The starting design is a 116-residue nanobody that sits against PapD, a chaperone of P pilus assembly in Gammaproteobacteria. Every structure and binding outcome described here comes from computational prediction rather than measurement.

Target sequence: MFGRIFLTSALLFSSLANALTIDSMYLVSDDRGNSIISLTNDLEQTSFVNTYISELTTDEKGNIIRNKYTEENFDDWKIITTTPRLIIEPGVSKDIGIRALCDPDSCAYDKDLMFSIVFEPSPYFEDSVSSQSSVMINYGYASLFIIPAKNQNISYTLVNRGEYILARNTGNTLLNLVIDQCSSIVKNNCRVTERLLSGRERQIKLPDHFKRDKIEVKIYNHDESYKGKQLLDLIN

Starting design: EVQLVESGGGLVQPGRSLTLSCAASGFTVEDYIMGWYRQAPGKQRELVAAILYEFTIIADSVKGRFTISRDNAKNSIYLQMNSLRPEDTALYYCAAREFGRRETYWGQGTQVTVSS

Computed backbone of the complex, before any changes:
Amino acid sequence: MFGRIFLTSALLFSSLANALTIDSMYLVSDDRGNSIISLTNDLEQTSFVNTYISELTTDEKGNIIRNKYTEENFDDWKIITTTPRLIIEPGVSKDIGIRALCDPDSCAYDKDLMFSIVFEPSPYFEDSVSSQSSVMINYGYASLFIIPAKNQNISYTLVNRGEYILARNTGNTLLNLVIDQCSSIVKNNCRVTERLLSGRERQIKLPDHFKRDKIEVKIYNHDESYKGKQLLDLIN
Amino acid sequence: EVQLVESGGGLVQPGRSLTLSCAASGFTVEDYIMGWYRQAPGKQRELVAAILYEFTIIADSVKGRFTISRDNAKNSIYLQMNSLRPEDTALYYCAAREFGRRETYWGQGTQVTVSS
Repeated sequence: MFGRIFLTSALLFSSLANALTIDSMYLVSDDRGNSIISLTNDLEQTSFVNTYISELTTDEKGNIIRNKYTEENFDDWKIITTTPRLIIEPGVSKDIGIRALCDPDSCAYDKDLMFSIVFEPSPYFEDSVSSQSSVMINYGYASLFIIPAKNQNISYTLVNRGEYILARNTGNTLLNLVIDQCSSIVKNNCRVTERLLSGRERQIKLPDHFKRDKIEVKIYNHDESYKGKQLLDLIN
Repeated sequence: EVQLVESGGGLVQPGRSLTLSCAASGFTVEDYIMGWYRQAPGKQRELVAAILYEFTIIADSVKGRFTISRDNAKNSIYLQMNSLRPEDTALYYCAAREFGRRETYWGQGTQVTVSS
């Protein structure tokens, strides 16, 4: 009488993380400066989610400056979410409205308004379920939200430095940059797509296997009403 | 045609409570950004509280003591002021701003004086 097969699965103790799925990490507003984003709770437990907004600008060196919206600067807010906090049950999706507080025409914006909208899981209602130590890690998700300039001015400089493209957006609206070296033979890790915010300067690293002596870069604005192409010789 | 009428101000002792009311006409408060501002003598007007959609904003200086509410049936907003302090002494204004517009409509204000 032998019936002792214990399949002991070694259960690795995995850390629990709140996981949210957002439907877009990049949003462009409608004509009235509005949008909607959907959050989905893919976990088996209820998520509490805080939202907060930072307005993004650039300094003279092309670095991002973040100005977080708080109660103290409410009079300067240009957008709002329709709710600051959500409760999302397992497997449920909920929509959050993003509303302009001033429509673009009456606000006379001469360049893109740029925002980061953060969706941050918070500890469940009471104190943390575990200690406030490193046992549980809360992950935030951010969407880039753009209210486009009314009159788009496309202007940029691109320089091939071999290991990277030095790119500067000197216009007033976001640009998408595409470097595509995919072929029937090279199908993986062969395309670089980057967003370059108005006033931003970036060093766009190329994968090691990219051809670097001449680089073709395609440039688009948000609605592809502008389609540019530049062939860049290597400059040291 | 847009009118905001504040009421409920007065003289109160420190630590007491007071409720301000703002009755609106010419628009629906649910469709507007509604708020309470205050201005003490010699100071700039400052936000106290605002309400829009499901969002409420309370200034840090009054957080935990003041609450804003909206009654859509009465087309009104309220400011509940608890644990009043002498530094809360000010002229309190109701404000309204239509979504998508920058212009703010103001009431005439109601005086709140906190003094022993």

Residues are numbered sequentially along each chain, not by an antibody convention. The binder's CDR2 loop lies along the target's Ile80 to Pro84, while CDR3 pairs backbone to backbone with the target loop carrying Leu101 and Asp103. The binder's Leu47, Ala50 and Ile57 gather around target Phe74. From the framework, Tyr37 hydrogen-bonds to target Asp75, Lys63 forms a salt bridge with target Glu71, and Asp60 lies near the like charges of target Glu71 and Glu72.

Each design is made from the best one so far, called the parent, and compared with it.

## Design 1: L52Q

The L52Q variant has far lower predicted affinity than the parent. In CDR2, Leu52 rests against target Ile80, but with glutamine there the binder cannot be placed reliably. A polar amide probably suits this hydrocarbon surface poorly, since it must shed water without gaining a hydrogen-bond partner. Leu52 stays.

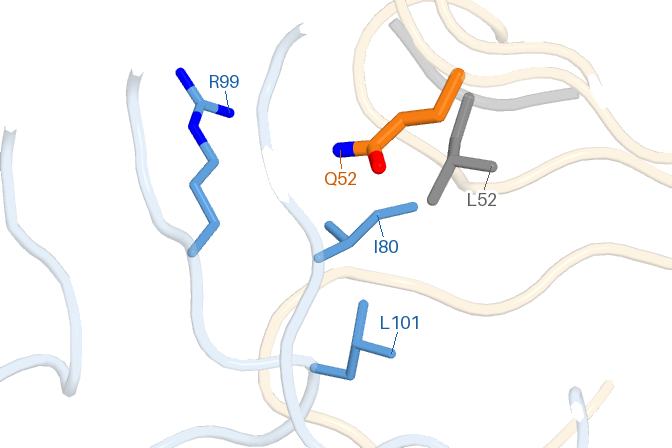
The L52Q swap, with the old side chain in gray, the new one in orange, and target Ile80, Arg99 and Leu101 in blue. Each close-up shows one of several predicted models, with close polar atoms joined by dashes; the description keeps to bonds found in a majority of the models.

## Design 2: F99L

With F99L, modelled binding is weaker than the parent's. The CDR3 ring of Phe99 lies against target Leu101, whereas leucine only grazes that residue and target Arg99. Binder Ile33 gains contact with target Phe74, and binder Tyr53 loses its packing against target Arg99. Leucine seems too small to replace the broad aromatic face, and the swap is dropped.

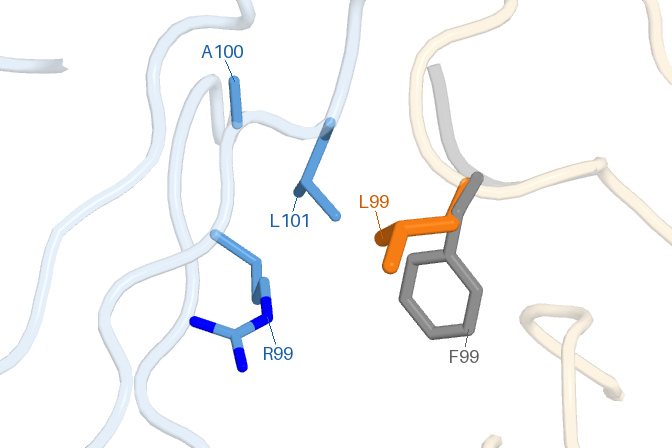
The F99L swap beside target Arg99, Ala100 and Leu101.

## Design 3: R97E

Set against the parent, R97E is predicted to be far worse. Arg97 in CDR3 only brushes target Leu101, yet the glutamate variant has no dependable bound arrangement. So light a contact does not explain the loss, although an added negative charge may be unwelcome near a site with several acidic residues. Arg97 is retained.

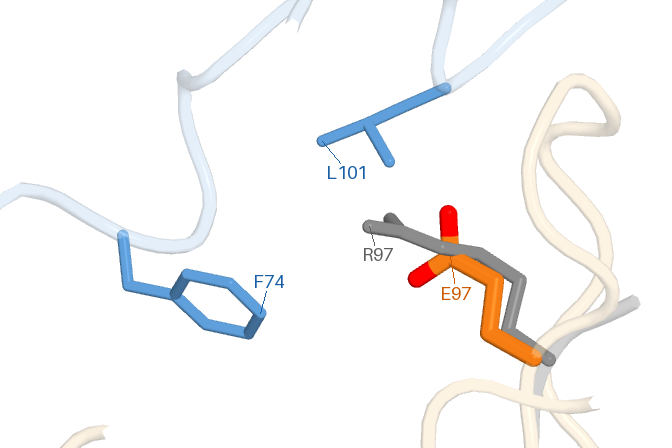
The R97E variant laid onto the parent's pose, with target Phe74 and Leu101.

## Design 4: Y53L

Y53L amounts to a predicted gain for binding. Tyr53 in CDR2 presses against target Thr82 and Arg99 and hydrogen-bonds to the latter, while leucine only skims these residues and target Ile80 and Thr81.

The new contacts appear elsewhere. Binder Phe55 reaches target Thr81, binder Phe99 meets target Arg99, and binder Arg97 hydrogen-bonds to the backbone of target Leu101. Removing the bulky ring may let both loops settle, repaying the lost hydrogen bond. This design becomes the parent.

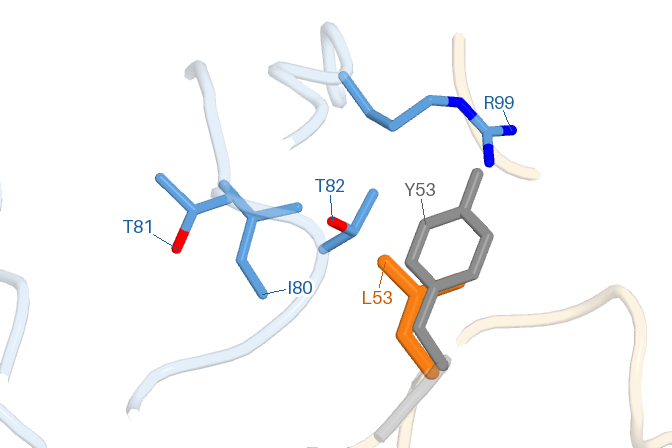
The Y53L swap beside target Ile80, Thr81, Thr82 and Arg99.

## Design 5: L52W

The binder carrying L52W is predicted to underperform the parent. Its Leu52 had come to touch both Phe74 and Ile80 of the target, and tryptophan keeps only Ile80. Binder Phe99 also reaches Ile80, but binder Phe55 leaves target Ile80 and Thr81, and binder Glu54 loses its hydrogen bond to target Thr83. The large indole probably displaces its CDR2 neighbors, and it is not kept.

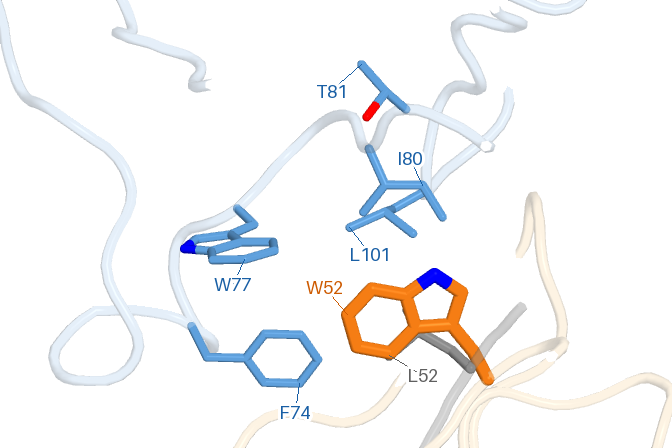
The L52W swap among target Phe74, Trp77, Ile80, Thr81 and Leu101.

## Design 6: A50L

A50L gives a worse predicted binder than the parent. The methyl group of Ala50 in CDR2 fits against target Phe74, yet the larger leucine makes scant contact with it. Binder Leu47 also loses Phe74, binder Ile57 loses target Glu71, and the hydrogen bond from binder Tyr37 to target Asp75 breaks.

New CDR3 contacts, including a salt bridge from Glu98 to target Arg32, do not compensate. The pattern suggests that extra bulk shifts the whole binder. Ala50 stays.

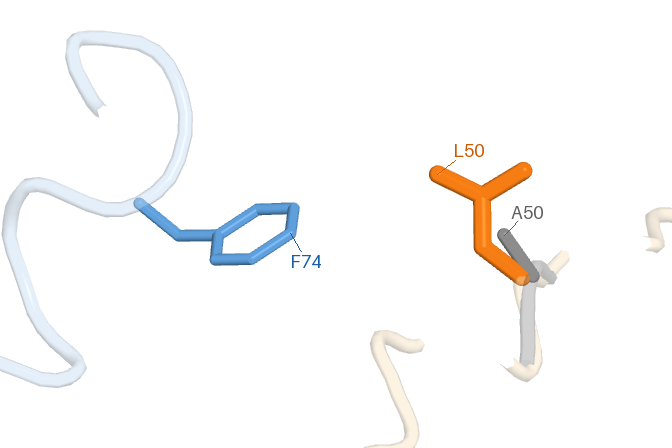
The A50L swap at target Phe74, with the parent laid onto the new pose.

## Design 7: E98L

The E98L variant has lower computed affinity than the parent. Either side chain at this CDR3 position hardly meets target Leu101. However, binder Arg97 loses its hydrogen bond to the Leu101 backbone, and binder Arg102 parts from target Cys102. Glutamate may therefore act indirectly, by supporting the loop's shape. The swap is discarded.

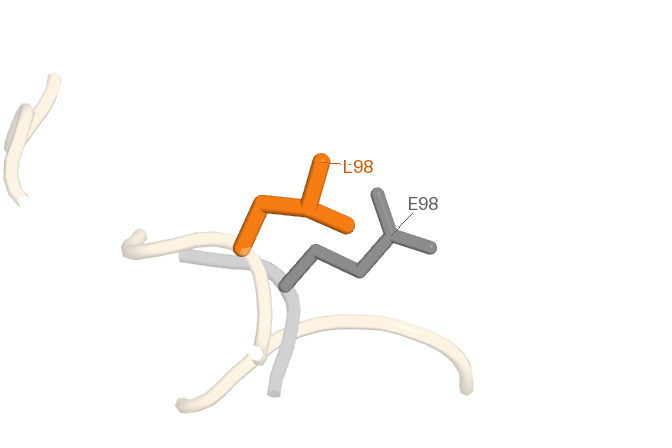
The E98L swap, with no target residue close enough to be drawn.

## Design 8: I33L

For I33L, expected binding is far weaker than the parent's. Ile33 in CDR1 leans on target Phe74, and the leucine variant yields no trustworthy placement. The two residues are isomers, so the likely cause is shape: isoleucine branches next to the backbone, and leucine one carbon farther out. Ile33 remains.

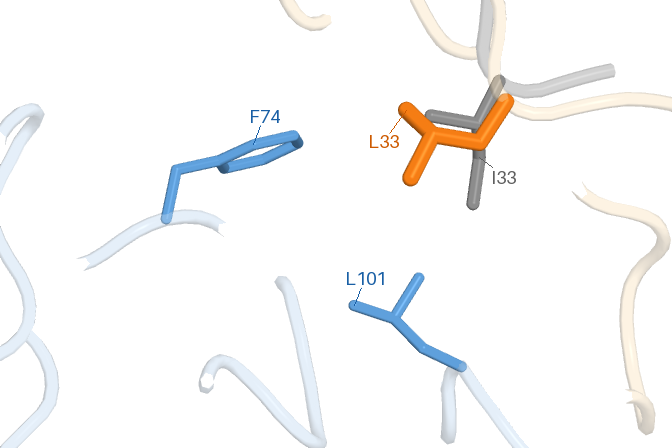
The I33L swap near target Phe74 and Leu101.

## Design 9: G100H

Compared with the parent, G100H is modelled as worse. Gly100 in CDR3 forms main-chain hydrogen bonds with target Leu101 and Asp103. Histidine preserves them and adds packing against target Arg32 and Asp103, but the bond from binder Arg97 to the Leu101 backbone disappears. A side chain here may strain the closely paired loop by more than its contacts return. Glycine is kept.

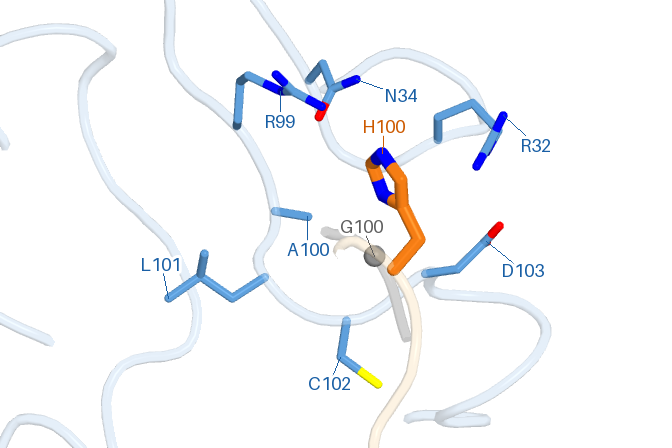
The G100H swap near target Arg32, Asn34 and the stretch from Arg99 to Asp103.

## Design 10: I57N

I57N is a large predicted loss for binding. Ile57 in CDR2 spans target Glu71, Phe74 and Trp77, whereas with asparagine the binder's position becomes uncertain. A small amide is presumably a poor substitute for hydrocarbon against these aromatic rings. The parent stands.

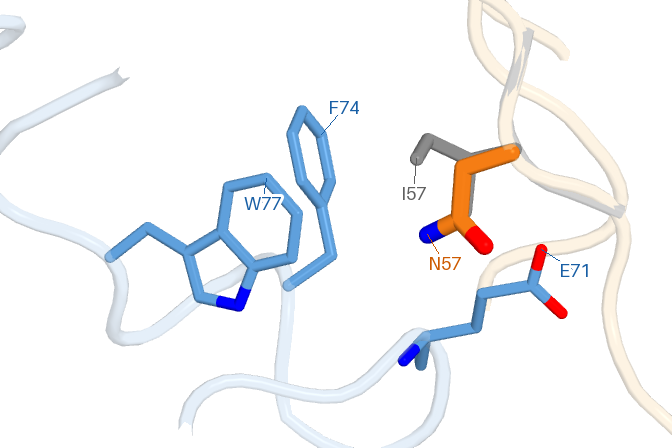
The I57N variant laid onto the parent's pose, with target Glu71, Phe74 and Trp77.

## Design 11: L52V

Carrying L52V, the binder is predicted to outperform the parent. Valine keeps leucine's contacts with target Phe74 and Ile80 while taking up less room in CDR2. Binder Phe55 trades target Thr81 for Trp77, binder Phe99 reaches target Ile80, and binder Asp60 is no longer close to target Glu71.

Taken with glutamine and tryptophan, this suggests that position 52 suits a compact, nonpolar residue that lets its neighbors approach. The new parent carries Y53L+L52V.

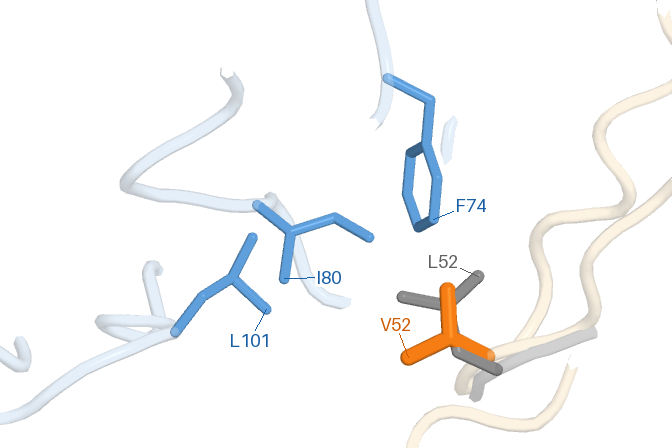
The L52V swap beside target Phe74, Ile80 and Leu101.

## Design 12: L53M

L53M makes a worse binder than the parent in the prediction. Leu53 in CDR2 now rests on target Thr82, and methionine extends to target Arg99 as well. However, hydrogen bonds are lost between binder Ile58's backbone and target Glu71, and between binder Arg97 and the target Leu101 backbone. Binder Asp60 also returns toward Glu71.

The Arg97 bond was absent with tyrosine at position 53 too, so longer side chains here may disturb the seating of CDR3. Leu53 stays.

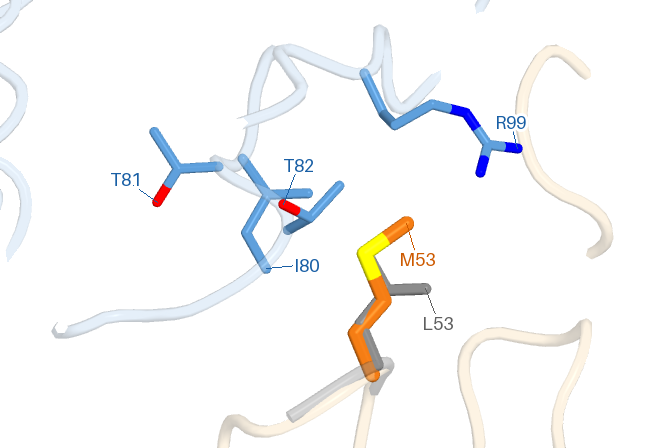
The L53M swap alongside target Ile80, Thr81, Thr82 and Arg99.

## Design 13: R101K

The R101K variant has predicted affinity similar to the parent's. Arg101 in CDR3 makes only glancing contact with target Leu101, Cys102 and Ser106. Lysine does likewise and also brushes target Asp103. This lightly engaged position appears to accept either positive side chain, and the parent is unchanged.

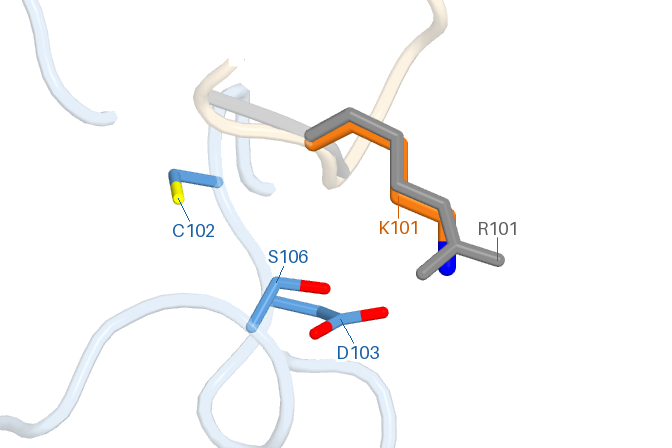
The R101K swap near target Cys102, Asp103 and Ser106.

## Design 14: F55I

With F55I, computed binding is weaker than the parent's. Phe55 in CDR2 covers target Trp77, Ile80, Thr83 and Pro84. Isoleucine keeps Ile80 and Pro84 and picks up Thr82, but gives up the others. Binder Leu53 moves from target Thr82 to Arg99, and binder Glu54 loses both its packing and its hydrogen bond with target Thr83.

The branched side chain seems to unsettle the loop while offering no polar interaction in exchange. The swap is dropped.

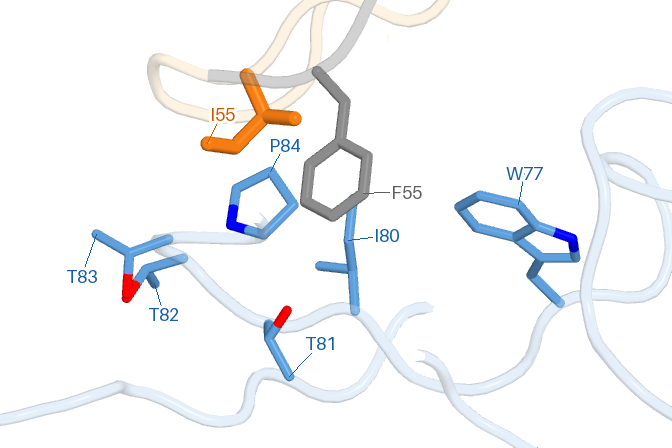
The F55I swap beside target Trp77 and Ile80 through Pro84.

## Design 15: R97D

Relative to the parent, R97D is predicted to be far worse. Arg97 in CDR3 hydrogen-bonds to the backbone of target Leu101, whereas the short, acidic aspartate finds no lasting contact. Binder Ile58 and Gly100 lose their backbone hydrogen bonds to target Glu71 and Ser106, respectively, and binder Arg102 leaves target Cys107.

Both acids fare badly here, which suggests that arginine's charge, reach or hydrogen-bond donors matter. Arg97 is kept.

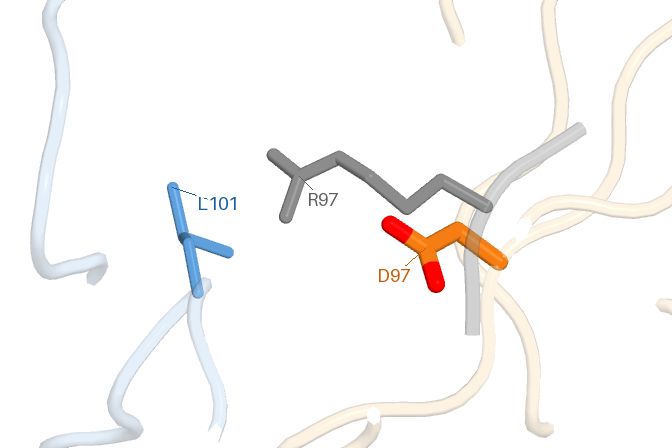
The R97D swap next to target Leu101.

## Design 16: F55N

F55N comes out as a predicted gain for binding over the parent. Asparagine at this CDR2 position gives up the ring's contacts with target Trp77 and Thr83, retains Ile80 and Pro84, and hydrogen-bonds to the backbone of target Thr81. Next door, binder Glu54 gains a main-chain hydrogen bond with target Thr82, and binder Leu53 reaches target Arg99.

There are apparent costs: binder Phe99 leaves target Ile80, binder Ile58 loses its bond to target Glu71, and binder Asp60 again nears that glutamate. Pairing with the target strand, which neither the phenylalanine nor the isoleucine side chain can do, plausibly outweighs them. The swap is kept.

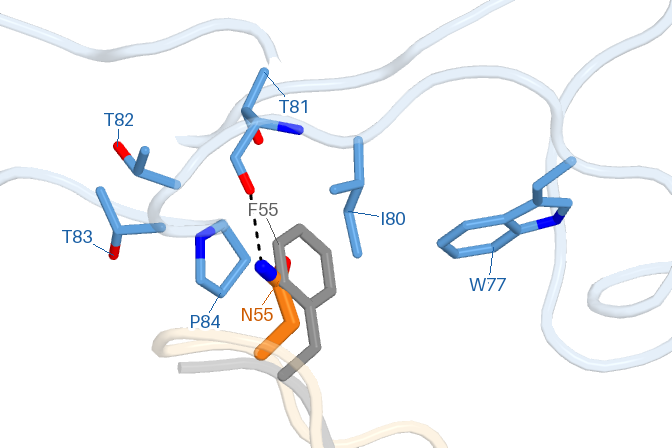
The F55N swap beside target Trp77 and Ile80 through Pro84.

## The resulting binder

The best design carries L52V+Y53L+F55N, all in CDR2. It is predicted to bind far better than the starting design, and its interface is modelled with confidence.

Final design: EVQLVESGGGLVQPGRSLTLSCAASGFTVEDYIMGWYRQAPGKQRELVAAIVLENTIIADSVKGRFTISRDNAKNSIYLQMNSLRPEDTALYYCAAREFGRRETYWGQGTQVTVSS

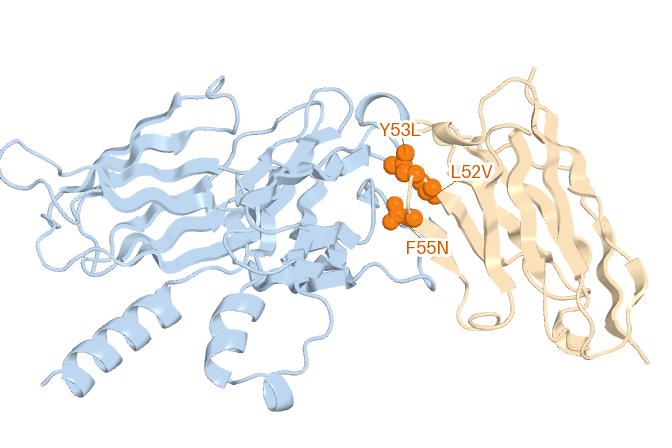
The whole final complex, with the target in pale blue, the binder in pale orange, and the side chains that differ from the start as orange spheres.

## What PapD wants from a binder

Around target Phe74, Trp77 and Ile80, the predictions favor closely fitted nonpolar side chains: the binder's Ile33, Ala50, Val52 and Ile57. Along the target's Thr81 to Thr83, they favor a moderately sized leucine at binder position 53 and hydrogen bonding from Glu54 and Asn55. At the target's Leu101 loop, they favor arginine at binder position 97, an aromatic ring at 99 and glycine at 100, with Glu98 retained beside them. Binder position 101 accepts arginine or lysine. The framework contacts of Tyr37, Leu47 and Lys63 are present in the final design, but no swap tests them.

The predictions disfavor amides at binder positions 52 and 57, added bulk at 50, 52 and 100, altered branching at 33, and acids at 97. Overall, they favor side chains that fit their own site while leaving neighboring packing and hydrogen bonds intact.